# Designing a minibinder against a DUF922 protein

Our target is a DUF922 domain-containing protein from Sphingomonadales.

Target sequence: MSFILALTLSAMADVPAIPVTEHRTRLDHSGRSLEIHYRGQVSLVTRQIGSVTKAGTPSTLRCLWRADIDLRREAQSGAGVRLARGIDREGVLEGSRSGWCDAHRTSIAREVAGRADQIQAQVRALAQEDHDMLKSEFERTTGNRDG

Starting binder: MAIVDPVLNDDGTMTVPDLPAEALASDYVLVRVPLAQLPPERYEAAHRDATRSMARLGFEAVDPAEEGAEDFVRRALADEPDGDDLEWLFRRAR

Every structure here is computed, and every verdict on binding is a prediction from those models, with nothing measured.

## 1. Positions 61 and 77

We begin with valine in place of the binder's Ala61 and arginine in place of Leu77. Ala61 has no steady contact, while Leu77 rests against target Arg47 and hydrogen-bonds to it through the backbone. The predicted effect on affinity is strongly detrimental. No reliable pose emerges. Arginine beside arginine may be repulsive, though we cannot separate the two changes.

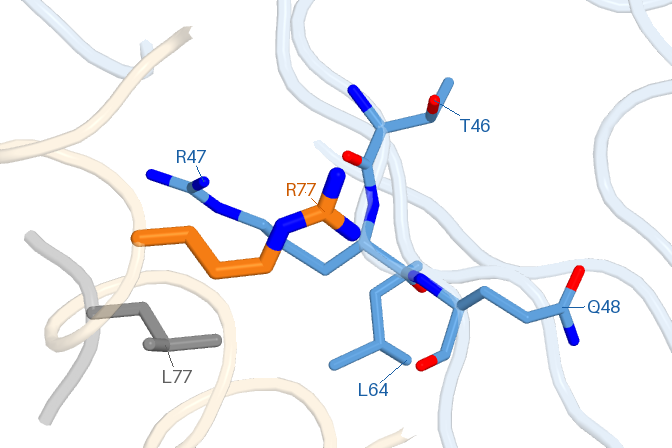
Arginine in place of Leu77, overlaid on the baseline pose near Arg47 and Leu64, with the old side chain gray, the new one orange and target residues blue. These views use one predicted model apiece and draw its polar contacts as dashes; the discussion ignores those that don't recur across predictions.

## 2. Position 74

Now take tyrosine in place of Arg74, which lies against the target's Leu64 and Glu94 and hydrogen-bonds to the backbone of Trp65 and Gly95. Compared with the baseline, this variant is predicted to reduce affinity sharply. The model cannot place it confidently. A rigid ring probably cannot reproduce arginine's reach and multiple hydrogen bonds.

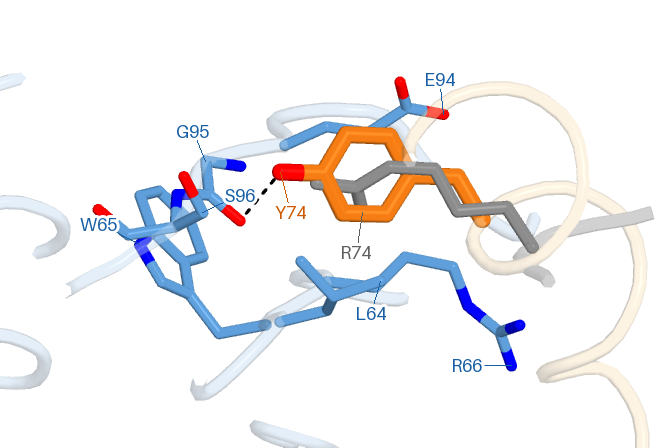
Tyrosine in place of Arg74, with target Leu64, Trp65, Glu94 and Gly95.

## 3. Position 44

Here we have leucine in place of Glu44, which touches target Thr53 and Lys54 and hydrogen-bonds to the lysine's backbone. What follows for binding? In the model, it worsens greatly. The pose becomes uncertain, perhaps because this polar spot suits a greasy side chain poorly.

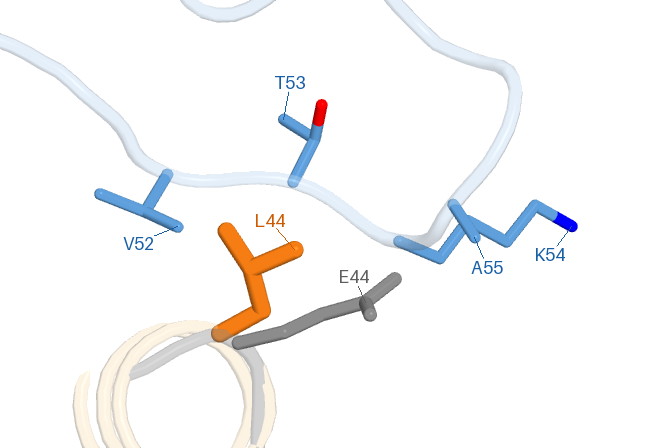
Leucine in place of Glu44, overlaid on the baseline pose near target Thr53 and Lys54.

## 4. Position 43

Next comes lysine in place of Tyr43, whose ring sits against the target's Val52 and Trp100. The change seems to hurt predicted binding. We get no dependable pose, but a flexible, charged chain is plausibly a poor cover for this hydrophobic patch.

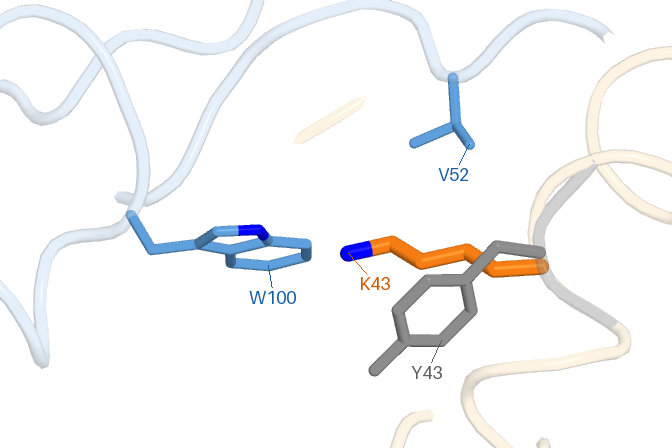
Lysine in place of Tyr43, overlaid on the baseline pose near target Val52 and Trp100.

## 5. Positions 47, 70, 73 and 80

This variant has phenylalanine in place of His47, tyrosine in place of both Glu70 and Val73, and aspartate in place of Glu80. On the target, His47 touches Ser51, Val73 meets Ile49 and Leu64, and Glu80's backbone bonds to Arg47. Glu70 touches Leu64, forms a salt bridge with Arg62 and hydrogen-bonds to Ser96. The expected effect on affinity is severely detrimental. No trustworthy pose remains. Lost charge pairing and crowding are both possible causes.

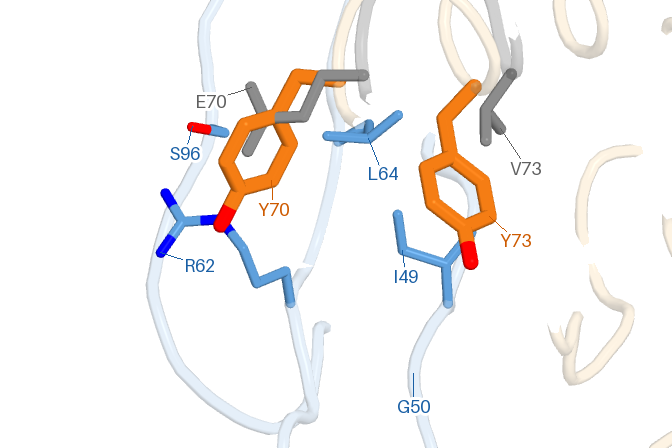
Tyrosines in place of Glu70 and Val73, overlaid on the baseline pose near target Ile49, Arg62, Leu64 and Ser96.

## 6. Positions 56 and 88

Consider alanine in place of Arg56, which has no lasting contact, and isoleucine in place of Trp88, which only grazes target Gly50. The pair is predicted to enhance affinity, and becomes our baseline. Neither position gains a partner. Elsewhere, binder Leu35 reaches Trp100 and Leu86 reaches Gly50, while Val73 leaves Ile49. These contacts don't clearly explain the gain.

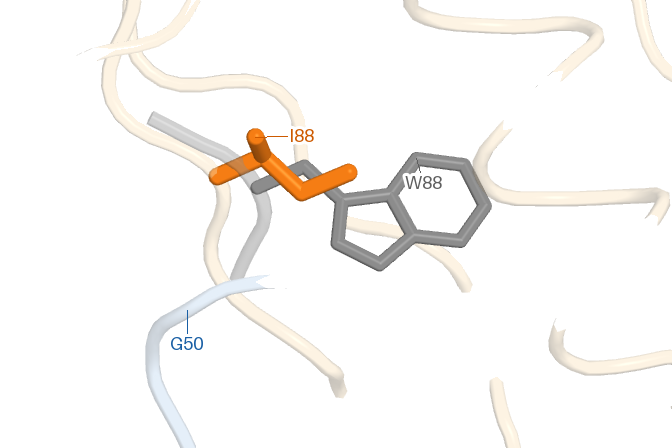
Isoleucine in place of Trp88 near target Gly50, with the old binder overlaid on the new pose.

## 7. Position 82

We turn to histidine in place of Asp82, which touches target Val45 and now forms a salt bridge with Arg47. Modelled binding worsens drastically. There is no convincing pose, and the missing negative charge beside Arg47 is a likely reason.

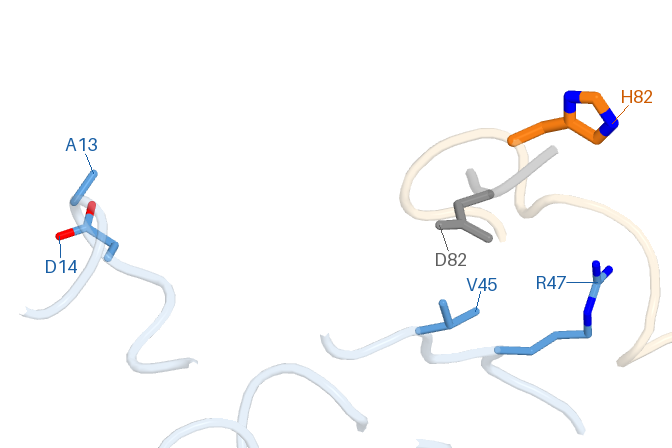
Histidine in place of Asp82, with target Val45 and Arg47.

## 8. Position 86

Now try isoleucine in place of Leu86, a strand residue lying along the target's Gln48, Ile49 and Gly50. This change appears to hurt computed affinity. The binder shifts: isoleucine keeps Gln48 but otherwise meets Leu61 and Trp100, and binder Leu35 and Tyr43 both lose Trp100. The two side chains are equally large, so shape probably matters here.

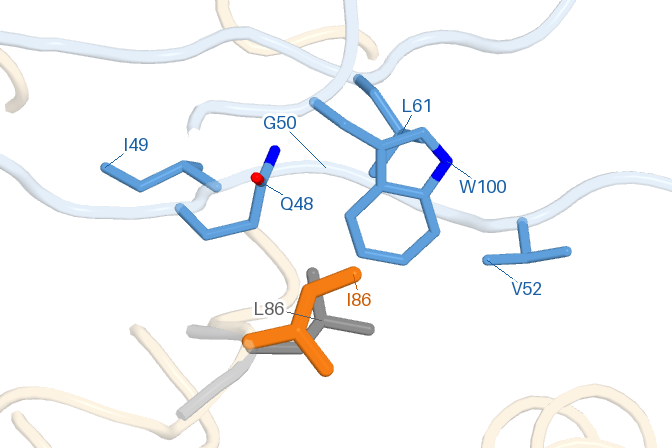
Isoleucine in place of Leu86, with target Gln48, Ile49, Gly50, Leu61 and Trp100.

## 9. Position 86 again

What about histidine in place of Leu86, along the same stretch of target strand? The predicted effect is detrimental. Histidine touches Gln48, Ile49 and Trp100 and hydrogen-bonds to the backbone of Gly50. Yet binder Leu35 loses Trp100 and Tyr43 loses Val52, suggesting that leucine better accommodates the surrounding packing.

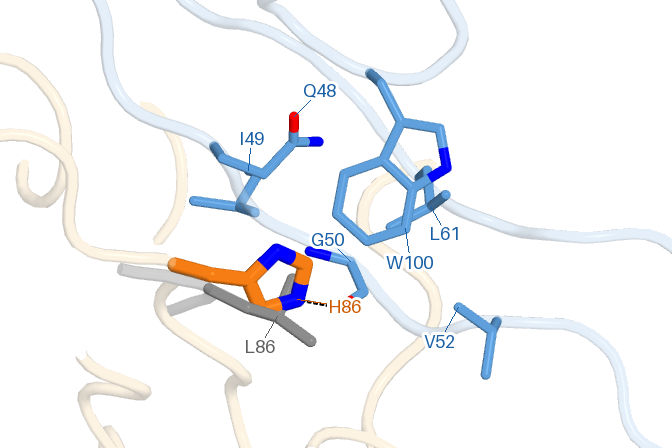
Histidine in place of Leu86, with target Gln48, Ile49, Gly50 and Trp100.

## 10. Positions 36 and 81

Here we put serine in place of Ala36, which has no steady partner, and tryptophan in place of Pro81, whose backbone bonds to target Arg47. Against the baseline, affinity is expected to fall steeply. Serine remains unengaged. Tryptophan spreads across the target's Val45 to Arg47 and Leu64 to Arg66, but the backbone bond disappears and the binder shifts. The bulky ring may win its contacts at the expense of the overall fit.

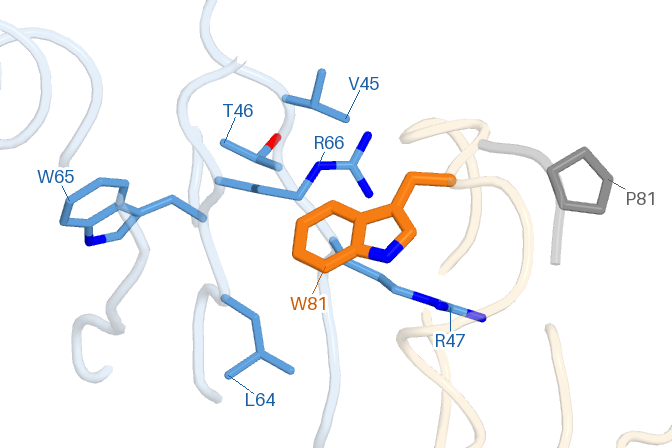
Tryptophan in place of Pro81 near target Val45, Arg47 and Trp65, with the old binder overlaid on the new pose.

## 11. Positions 64, 80, 82 and 87

Next we combine asparagine in place of Pro64, aspartate in place of Glu80, glutamate in place of Asp82 and alanine in place of Glu87. Pro64 nestles against target Ile49, Gly50, Thr60 and Arg62, and both Glu80 and Asp82 engage Arg47. Glu87 touches Ile49 and pairs backbones with Gln48 and Gly50. In the prediction, binding gets much worse. No pose is credible. Losing proline's rigid fit may contribute, but no change is isolated.

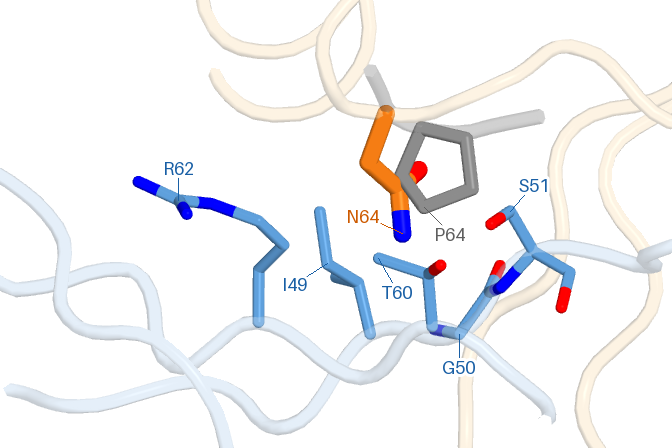
Asparagine in place of Pro64, with target Ile49, Gly50, Thr60 and Arg62.

## 12. Position 87

Now take only tyrosine in place of Glu87, the residue pairing with the target's strand at Gln48 and Gly50. The change seems to help predicted binding, so we carry it forward. The backbone bonds persist, the Ile49 contact goes, and binder His47 gains a hydrogen bond to Ser51. Tyrosine favors strand geometry, which may steady the pairing.

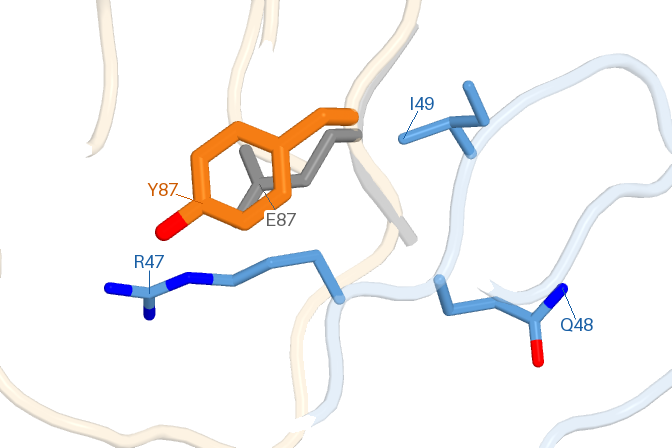
Tyrosine in place of Glu87, with target Arg47, Gln48 and Ile49.

## 13. Positions 64, 82, 86 and 88

This variant carries leucine in place of Pro64, glutamate in place of Asp82, and alanine in place of both Leu86 and Ile88. Pro64 holds its patch around target Ile49 and Thr60, and Leu86 touches Gln48 and Ile49. Asp82 now only brushes the Val45 region, and Ile88 skims Gly50. The computed effect on affinity is detrimental. Leu64 misses Thr60, Ala86 loses Ile49, and Glu82 pairs with Arg66 but approaches the like-charged Asp68. Thinner packing may be responsible.

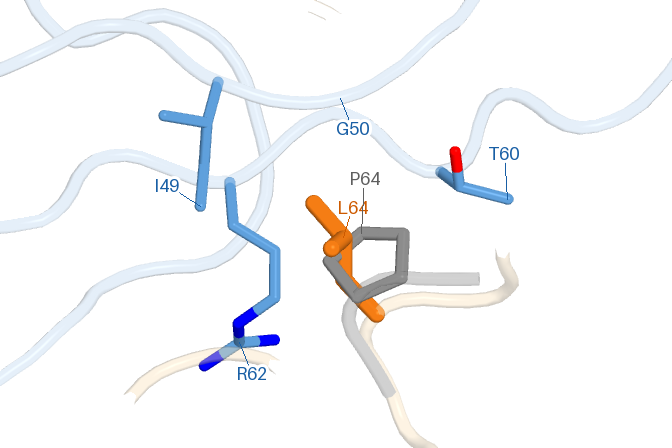
Leucine in place of Pro64, with target Ile49, Gly50, Thr60 and Arg62.

## 14. Positions 35, 47, 72 and 83

Consider arginine in place of Leu35, phenylalanine in place of His47, leucine in place of Phe72 and aspartate in place of Gly83. On the target, Leu35 touches Trp100, His47 bonds to Ser51, and Gly83 grazes Arg47. Phe72 has no steady contact. Together the changes are predicted to enhance affinity, and all four enter the baseline.

Arg35 forms a salt bridge with target Asp102, despite nearby Arg105, and Phe47 settles against Val52 and Leu61. Asp83 pairs with Arg47, and Asp82 with Arg66. Better charge matching and hydrophobic packing plausibly outweigh binder Glu44 losing Thr53 and its bond to Lys54, though no single change can claim the credit.

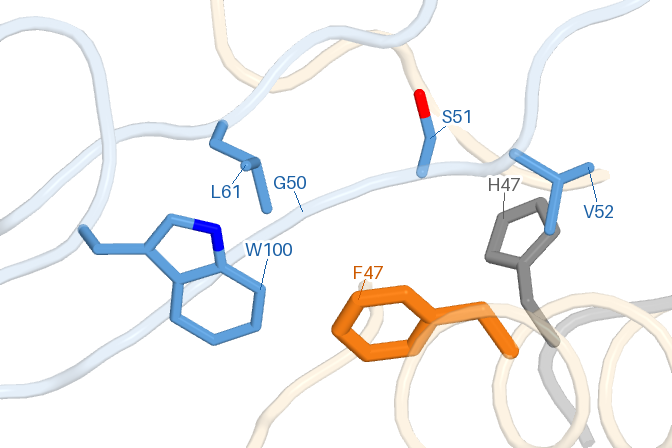
Phenylalanine in place of His47, with target Ser51, Val52, Leu61 and Trp100.

## 15. Position 65

Here is serine in place of Ala65, a loop residue just brushing target Arg62. Modelled binding holds about steady, and we keep the baseline. Serine only skims Thr60 and Arg62, so its hydroxyl apparently adds little.

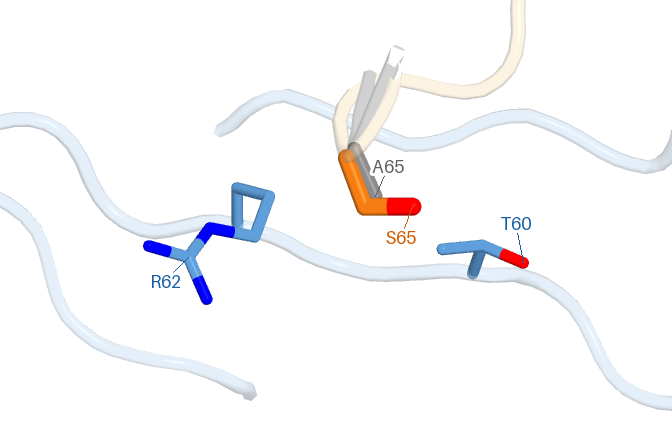
Serine in place of Ala65, with target Thr60 and Arg62.

## 16. Positions 65, 70, 81 and 82

Now we have histidine in place of Ala65, tryptophan in place of Glu70, and glutamine in place of both Pro81 and Asp82. Ala65 grazes target Arg62, Glu70 holds Arg62 and Ser96, Pro81's backbone bonds to Arg47, and Asp82 bridges Arg47 and Arg66. These changes seem to hurt predicted affinity badly. His65 hydrogen-bonds to Arg62, Trp70 leans on it, Gln81 keeps the backbone bond, and Gln82 bonds to Thr46's backbone. But the salt bridges from positions 70 and 82 vanish, and neutral contacts probably cannot compensate.

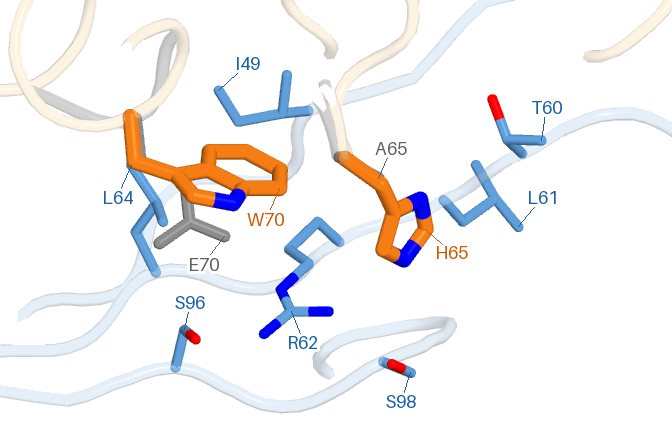
Tryptophan in place of Glu70 and histidine in place of Ala65, with target Arg62, Leu64 and Ser96.

## 17. Positions 48, 65, 70 and 83

Take tyrosine in place of Arg48, valine in place of Ala65, lysine in place of Glu70 and tyrosine in place of Asp83. Arg48 touches target Val52, Ala65 brushes Arg62, and Glu70 and Asp83 pair with Arg62 and Arg47 respectively. The expected effect is strongly detrimental. Val65 meets Arg62, but both tyrosines make only glancing contact and Lys70 retains just Leu64. Although binder Asp63 picks up Arg62, removing two acids from this positive surface is a likely cause.

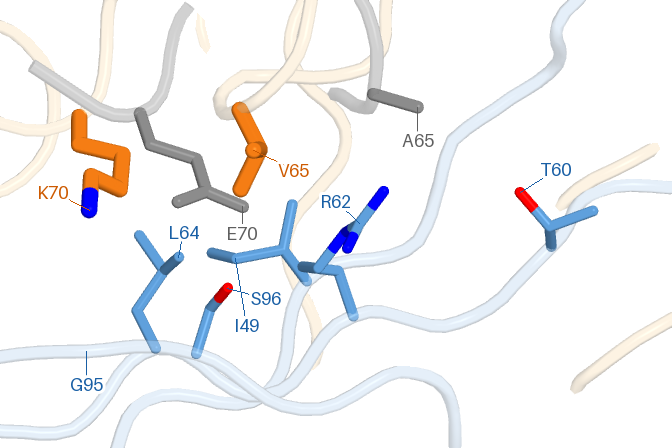
Lysine in place of Glu70 and valine in place of Ala65, with target Arg62, Leu64 and Ser96.

## What this target wants

Our best design is variant 14, which also carries the changes from variants 6 and 12. It is predicted to bind far better than the start, with a confidently modelled interface.

Final binder: MAIVDPVLNDDGTMTVPDLPAEALASDYVLVRVPRAQLPPERYEAAFRDATRSMAALGFEAVDPAEEGAEDLVRRALADEPDDDDLYILFRRAR

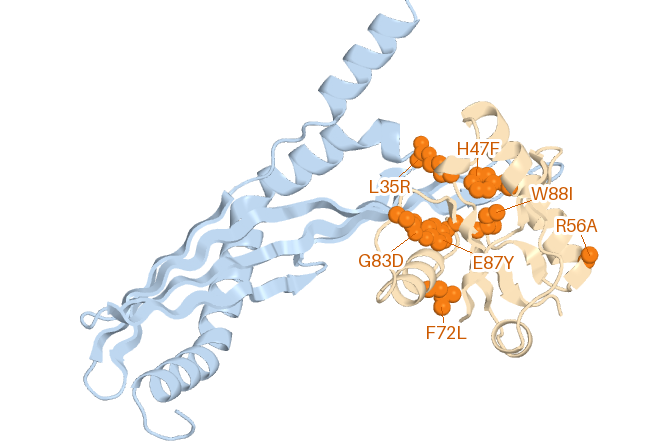
The final complex, with the target pale blue, the binder pale orange and side chains that differ from the start as orange spheres.

The predictions favor acids facing the target's arginines: Glu70 at Arg62, and Asp82 and Asp83 at Arg47, with Asp82 also reaching Arg66. They favor arginine at binder position 74 for its bonds to the target's backbone, and accept another at 35, opposite Asp102.

The preferred packing comes from aromatic Tyr43 and Phe47 over the target's Trp100, Val52 and Leu61, and from compact Pro64 and Val73 around Ile49. Along the target's strand, the models favor leucine at 86 and tyrosine at 87, with the binder's backbone at 77, 80 and 81 holding Arg47.

They argue against removing those acids, adding positive charge beside the target's arginines, putting leucine at 44, or forcing bulk into position 81. Extra contacts tend not to help when the surrounding fit is lost.